The binder covers a broad surface of the SseB protein N-terminal domain-containing protein from Gimesia panareensis. This surface includes exposed strand edges, a patch of aromatic and aliphatic side chains, and several charged loops. The binder, a 77-residue minibinder, meets it with two helices and two strands.

Target sequence: MTLNEVLAKYKDSPVGVSIVPMTRALENIEVYIPVLEAPSPETRKVTLKISKDKRGLSWAYFYTDRKEFSSAFPEGSKYVATPFKDAFNIIKSDSTFGGIFINRSPEMMYLIPKEVFDQVSETLDDKK

Starting binder sequence: LELNLTEEDIKILEAYVKRAKKYIKKVKDKELKEEAKEIALDYLEIMIDVLDNNIKGTYKVYAIPMKGGSVRLEPIN

Co-folded model of the target and the binder:
Amino acid sequence: MTLNEVLAKYKDSPVGVSIVPMTRALENIEVYIPVLEAPSPETRKVTLKISKDKRGLSWAYFYTDRKEFSSAFPEGSKYVATPFKDAFNIIKSDSTFGGIFINRSPEMMYLIPKEVFDQVSETLDDKK
Amino acid sequence: LELNLTEEDIKILEAYVKRAKKYIKKVKDKELKEEAKEIALDYLEIMIDVLDNNIKGTYKVYAIPMKGGSVRLEPIN
């Protein structure tokens, strides 16, 4: 299933119910992630933009294409493009994250809360 | 703090509420239904915080170049 097909089919479902087909749609996609500065050639460091919820947990922003990114940042923003798998593993590895907010449009938005991170990982590893 | 919610942000919140309401109606167990309501409210609050366009933090990682201009990310510790 494509990402658009998954979102159309499971639009009325809670995040946890659709997380397996959603992960399958994302597993081979590169995501756009907003950053403060372009990666430094000397240090290879980049600074991701995040938000915090009222519990103090961090939320990352992933955008599945340039259209979704440009809509979220109409005045522009620096970004990196990276495989979803790599970005997800970074976020999962740090317990201070509460989740990932994917896209920002009503048709394409999706939340991956930390409560389903293990299921995402299991699905990504089960690529038989 | 002022909320900077656009009309599109409100549409996203409406879409989420519609999703949550449909799921909650399908839950038969009373205890699980109340839990689903609590979860839905928690995520609504999170979505409002995230959509507010008020990015409140930063997170550093390594970005290792790949072909085609993409990067691979690695933790810094």

The binder's first helix lies against the target loops around D12 and R104, while its second covers target W59, Y61, F101 and L111. Its first strand pairs with the target backbone from R44 to I50, and its second runs alongside target V80 to T82. All structures and outcomes described here come from computational prediction and assessment of the interface, with nothing measured experimentally. Each variant is made from, and compared with, the working design, which is the best so far and initially the starting sequence.

## Variant 1: G57D

Binder G57, in the first strand, shares a backbone hydrogen bond with target I50. Replacing it with aspartate is expected to make little difference, and the mutation is not kept. D57 preserves the bond, rests against I50 and forms a salt bridge with target K52, while binder S70 gains contact with target A81. The cost of desolvating the charges may offset these additions.

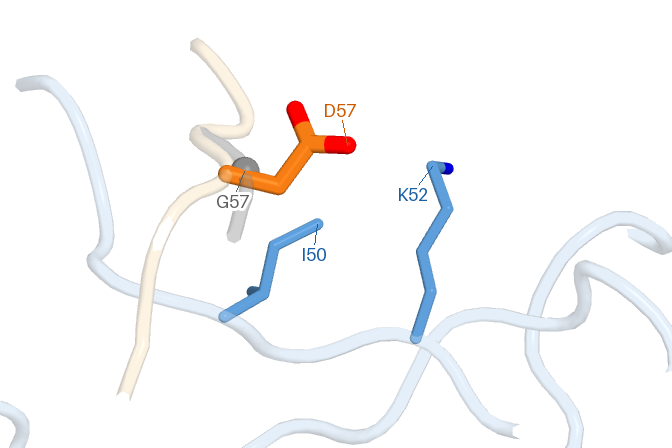
G57D beside target I50 and K52, with the old side chain in gray, the new one in orange and target residues in blue. Here and below, any dashes link polar atoms that lie close in one sampled model; some don't hold up in repeat predictions, and the text doesn't count them.

## Variant 2: I46Y and Y59R

In the binder's second helix, I46 rests on target W59. Binder Y59, in the first strand, pairs with the backbone of target L48, lies against L48, I50, D94 and F97, and hydrogen-bonds to D94. Together the mutations are expected to hurt greatly. The variant cannot be placed reliably on the target, so its contacts are unknown. Tyrosine may crowd W59, and arginine would bring charge into a largely nonpolar site.

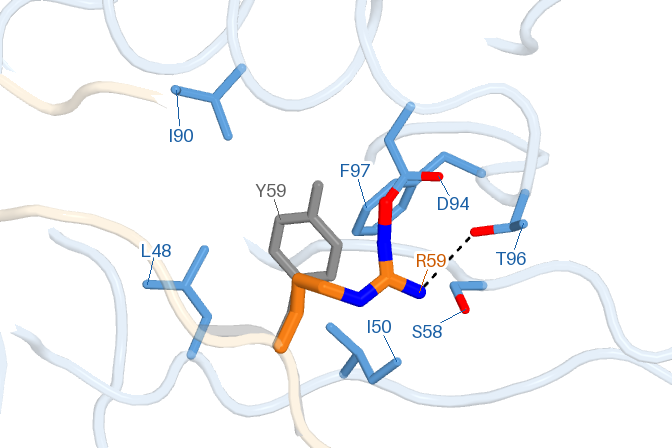
Y59R among target L48, I50, D94 and F97.

## Variant 3: N54W and Y62F

Binder N54, in the loop after the second helix, only grazes target S51, and first-strand Y62 leans on target K45. This pair is expected to hurt severely, and no dependable binding pose emerges. Tryptophan may not fit a turn that suits asparagine, although the loss of the tyrosine hydroxyl could also contribute.

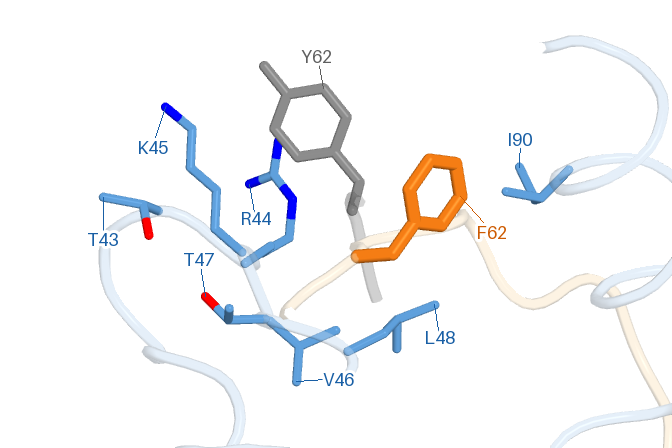
Y62F, laid onto the working design's pose, near target R44, K45 and V46.

## Variant 4: K22F and L73F

K22 in the binder's first helix forms a salt bridge with target D12, and L73 in its second strand sits against target T82, A87 and I90. Phenylalanine at both positions is expected to hurt a great deal. The binder's placement becomes uncertain. One mutation removes a charge pair and the other may overfill a site suited to leucine, but their effects cannot be separated.

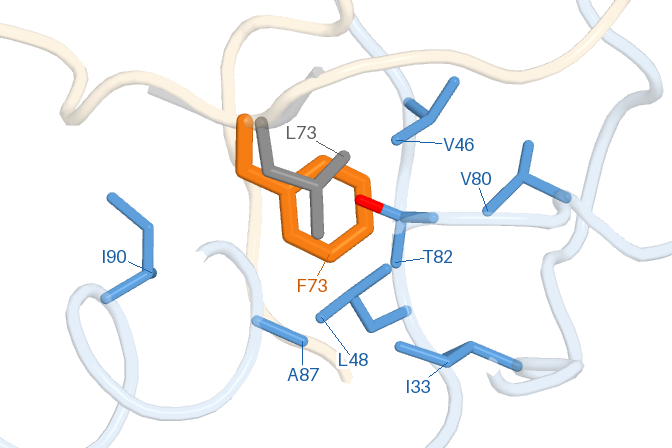
L73F with target T82, A87 and I90.

## Variant 5: Y59A and A63P

Both mutations fall in the binder's first strand, where Y59 covers target L48, I50, D94 and F97, and A63 touches target P39 and V46 while pairing with the backbone of R44. The combination is expected to hurt badly, leaving no trustworthy model of the complex. Either change could be responsible, since alanine gives up the aromatic ring and proline lacks the amide hydrogen used in strand pairing.

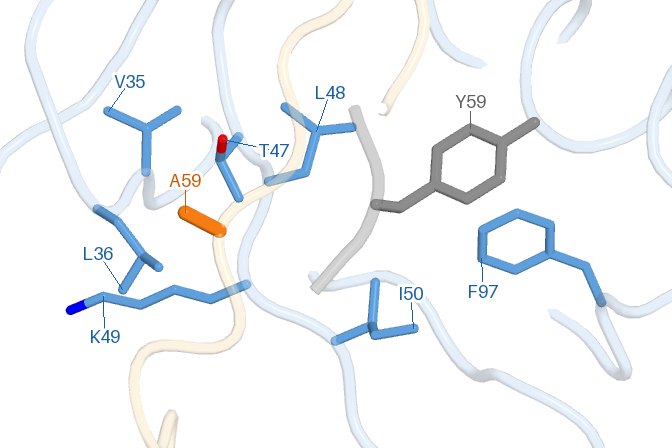
Y59A, superimposed on the working design's pose, with target L48, I50 and F97.

## Variant 6: E8D and L73E

Binder E8, in the first helix, has no consistent partner, whereas L73 contacts target T82, A87 and I90. These mutations are expected to hurt, and the resulting pose is unreliable. A carboxylate among mostly nonpolar side chains is a plausible cause, though L73E is not tested alone.

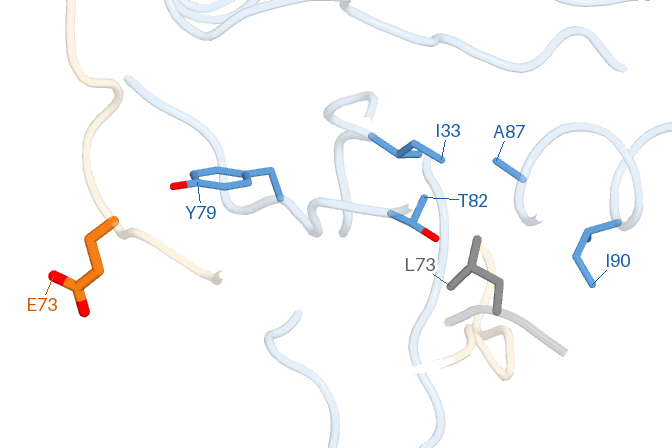
L73E, overlaid on the working design's pose, near target T82, A87 and I90.

## Variant 7: E45R and V71K

E45 in the binder's second helix makes a salt bridge with target K54. V71 in its second strand touches target V80, and its backbone hydrogen-bonds to target A81 and T82. Making both positions basic is expected to hurt. No contacts can be assigned with confidence, but arginine may repel K54, and lysine favors a strand less than valine does.

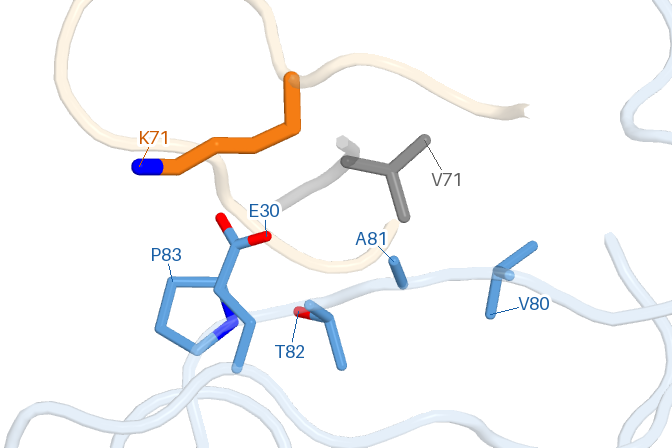
V71K, placed in the working design's pose, alongside target V80, A81 and T82.

## Variant 8: Y23F and R72Y

Binder Y23, in the first helix, lies on target P14, and second-strand R72 only brushes target T82 and D86. The double mutation is expected to hurt, with no well-defined pose. The original contacts do not explain this, because phenylalanine keeps the ring and R72 is marginal to the interface.

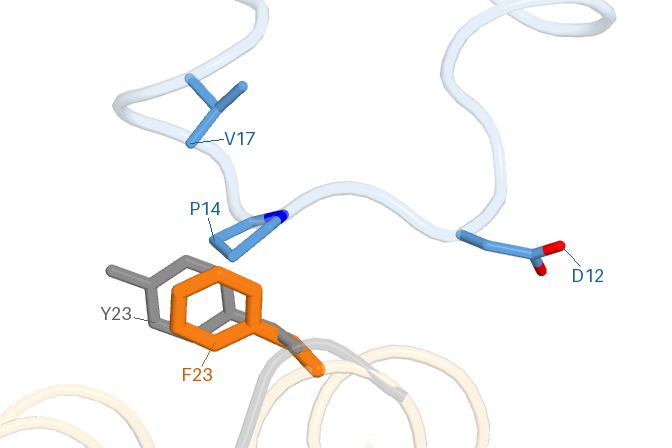
Y23F, laid onto the working design's pose, with target D12, P14 and V17.

## Variant 9: I46T and R72S

Binder I46 covers target W59, while R72 has only glancing contact with target T82 and D86. Small polar residues at these positions are expected to hurt considerably. The complex is not modelled reliably. Threonine may cover the tryptophan poorly, and together with variant 2 this suggests a preference for a medium aliphatic side chain, although neither variant isolates position 46.

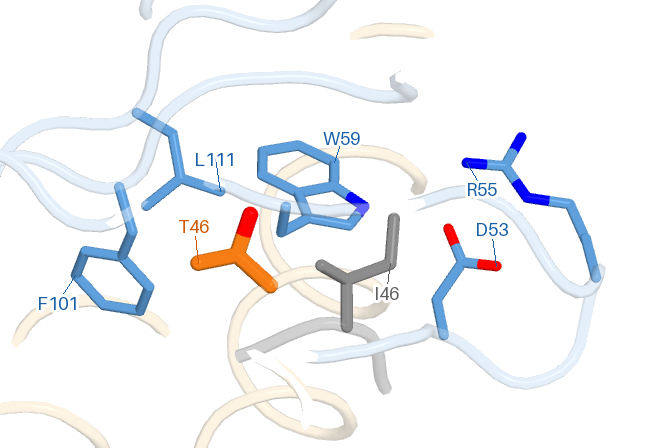
I46T, superimposed on the working design's pose, near target W59, F101 and L111.

## Variant 10: V61P

In the middle of the binder's first strand, V61 pairs with the backbone of target V46 and touches L48. This single mutation is expected to hurt greatly, and the binder no longer has a dependable placement. Proline cannot donate a backbone hydrogen bond and restricts the chain's geometry, so it probably disrupts the pairing between the two proteins.

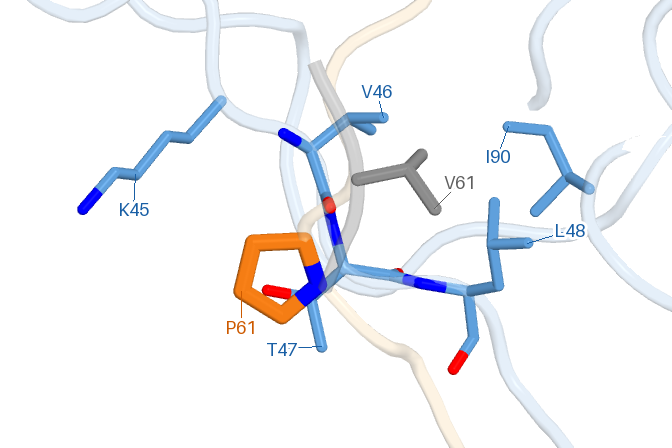
V61P, overlaid on the working design's pose, beside target V46, T47 and L48.

## Variant 11: D49L and E74N

Binder D49, in the second helix, contacts target D53 and hydrogen-bonds to the backbone of K54. Binder E74, in the second strand, scarcely reaches target I90. The pair is expected to hurt. L49 lies against D53 and K54 without the hydrogen bond, and N74 remains peripheral. Losing the carboxylate beside a basic target loop may be the cause, though E74N could share in the effect.

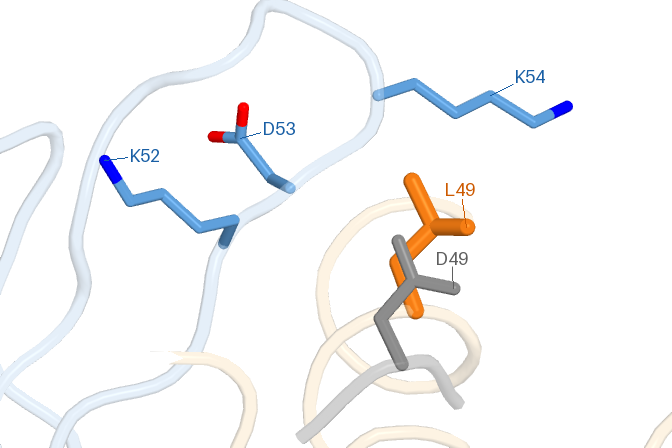
D49L next to target K52, D53 and K54.

## Variant 12: E8N

The working design is still the starting sequence, in which E8 makes no stable contact with the target. Asparagine here is expected to help greatly, and E8N enters the working design. N8 hydrogen-bonds to the backbone of target R104, while binder R19 loses contact with target D12. The new bond probably anchors the first helix, with a short neutral amide suiting the loop backbone better than a long charged side chain.

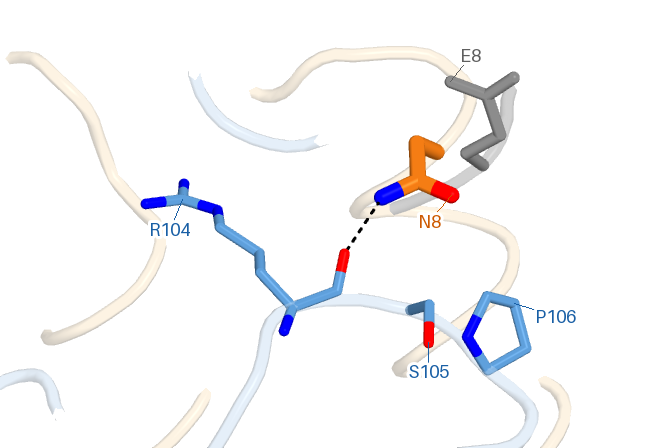
E8N with target R104, S105 and P106.

## Variant 13: I12Y

One helical turn from N8, binder I12 nestles against target R104, S105, P106 and M109. Tyrosine in its place is expected to hurt severely. Y12 keeps only P106 and M109, and the bond from binder N8 to R104 disappears. Among other shifts, binder R19 moves its hydrogen bond from target P106 to target K11, and binder D49 gains a salt bridge with target K54. The larger ring likely pushes the helix away from the R104 loop.

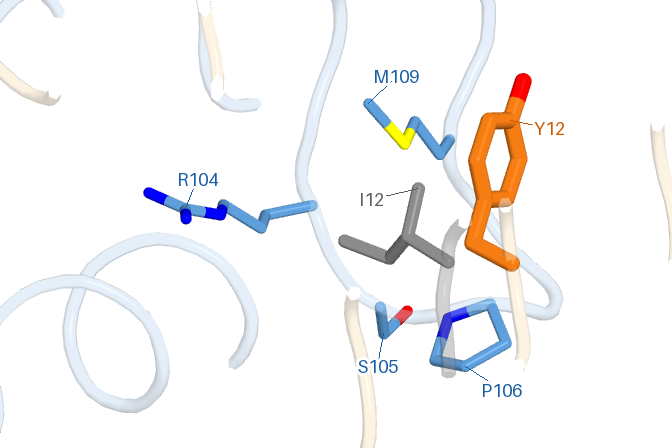
I12Y beside target R104, S105, P106 and M109.

## Variant 14: Y43R and I55G

Binder Y43, in the second helix, rests on target L111 and P113, and loop residue I55 now touches target K52. The two mutations are expected to help, and both join E8N in the working design. R43 only skims target V15, L111 and P113, but the G55 backbone hydrogen-bonds to target S51 and Y61. Binder V50 and N53 also close in on S51, with N53 forming a hydrogen bond. Glycine's flexibility may let the loop settle closer, although neither mutation can be credited alone.

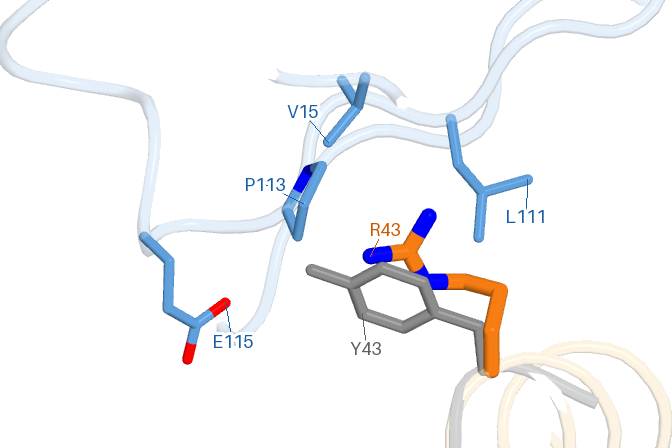
Y43R near target V15, L111, P113 and E115.

## Variant 15: N53D

At the end of the binder's second helix, N53 lies against target S51 and hydrogen-bonds to both S51 and the backbone of K52. The change to aspartate is expected to hurt badly, and no reliable pose remains. Aspartate has nearly the same shape but lacks the amide's donor group, so lost hydrogen bonding or a poorly accommodated charge is the likely reason.

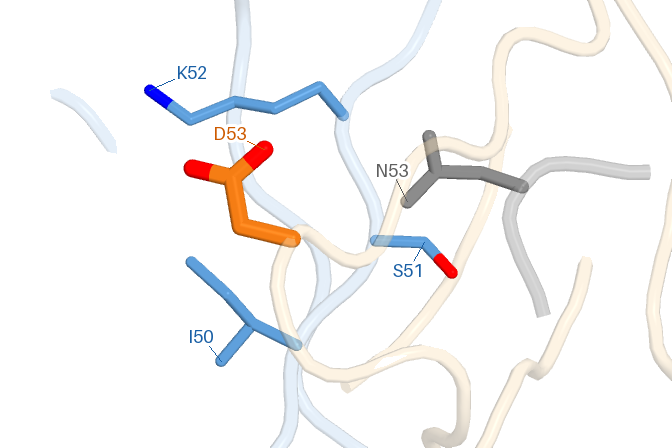
N53D, laid onto the working design's pose, with target I50, S51 and K52.

## Variant 16: K11R and K22L

In the binder's first helix, K11 makes faint contact with target P106, and K22 lies against target D12 in a salt bridge. The mutations are expected neither to help nor to hurt, and are not carried forward. R11 stays marginal, while L22 touches D12 without the charge pair. That salt bridge thus appears dispensable, at least alongside K11R.

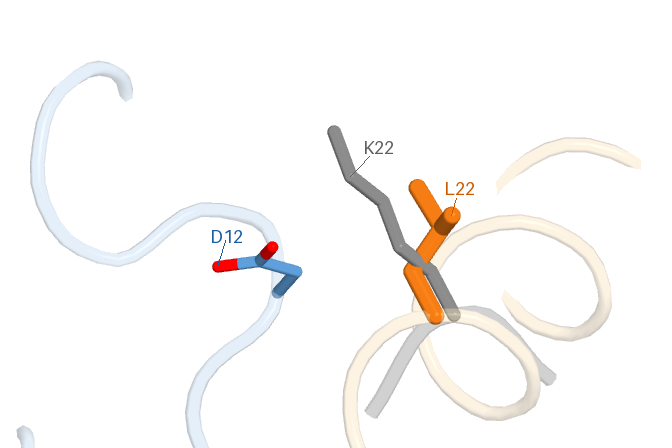
K22L opposite target D12.

## Variant 17: K60E

Binder K60, in the first strand, lightly touches target V46 and T47. Reversing its charge is expected to have essentially no effect, so the working design keeps lysine. E60 is similarly loose against target K45, V46 and T47, which suggests that this side chain contributes little to the interface.

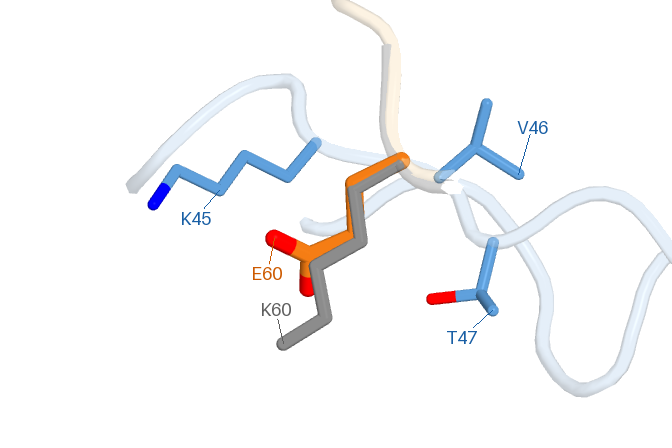
K60E alongside target K45, V46 and T47.

## Variant 18: D49Q and S70Q

Binder D49 contacts target D53 and K54 and bonds to the K54 backbone. Binder S70, in the second strand, hydrogen-bonds to target E30 and touches A81. Glutamine at both sites is expected to hurt. All these interactions persist, and Q70 adds packing against E30, so the contacts do not explain the result. As in variant 11, losing the negative charge at position 49 may matter, but a second mutation again clouds the inference.

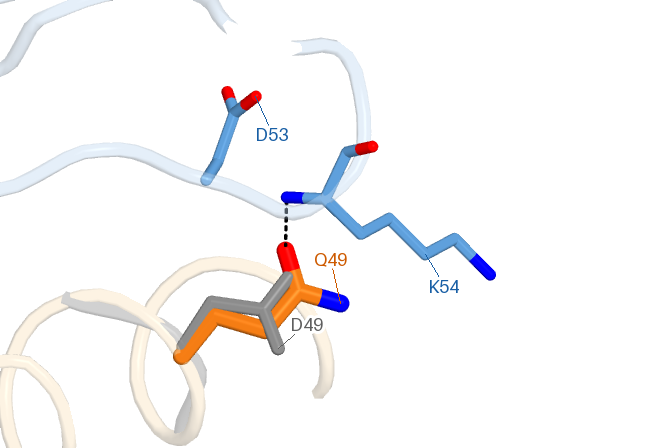
D49Q with target D53 and K54.

## Variant 19: N53D and G57D

Binder N53 hydrogen-bonds to target S51 and K52, and G57 pairs with the backbone of target I50. Introducing aspartate at both is expected to hurt greatly, leaving the binding pose unresolved. N53D probably accounts for this, since it is very damaging alone, whereas G57D is neutral in the starting design.

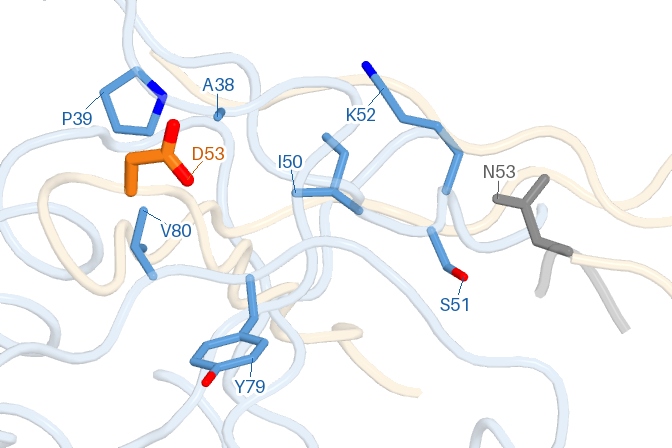
N53D, superimposed on the working design's pose, near target I50, S51 and K52.

## The resulting design and the target's preferences

The best design overall is variant 14, which carries E8N, Y43R and I55G. Together these mutations are expected to help greatly relative to the start, and the interface is predicted with confidence.

Final binder sequence: LELNLTENDIKILEAYVKRAKKYIKKVKDKELKEEAKEIALDRLEIMIDVLDNNGKGTYKVYAIPMKGGSVRLEPIN

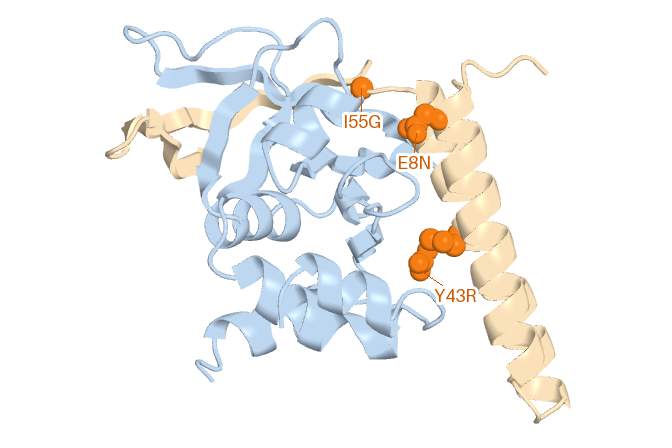
The whole final complex, with the target in pale blue, the binder in pale orange and the side chains that differ from the start as orange spheres.

The predictions favor a binder that pairs with the target's strand from R44 to I50, using an aromatic residue at binder position 59 and small nonpolar residues at 61 and 63. Proline is best avoided in this strand, most clearly at 61, while positions 57 and 60 tolerate acidic side chains. Against the target's R104 loop, they favor asparagine at binder position 8 and a compact aliphatic residue at 12, where tyrosine fits poorly. Binder D9 supplies a salt bridge there but is untested.

Binder I46, M47, V50 and L51 cover the hydrophobic patch around target W59 and F101, while binder V71 and L73 cover target V80, T82, A87 and I90. Aliphatic residues appear preferable to aromatic or polar ones at 46 and 73, although the evidence comes from paired mutations. Near target S51, the predictions favor a neutral amide over a carboxylate at binder position 53, and glycine at 55 in combination with arginine at 43. More tentatively, they favor keeping aspartate at binder position 49, beside target K54.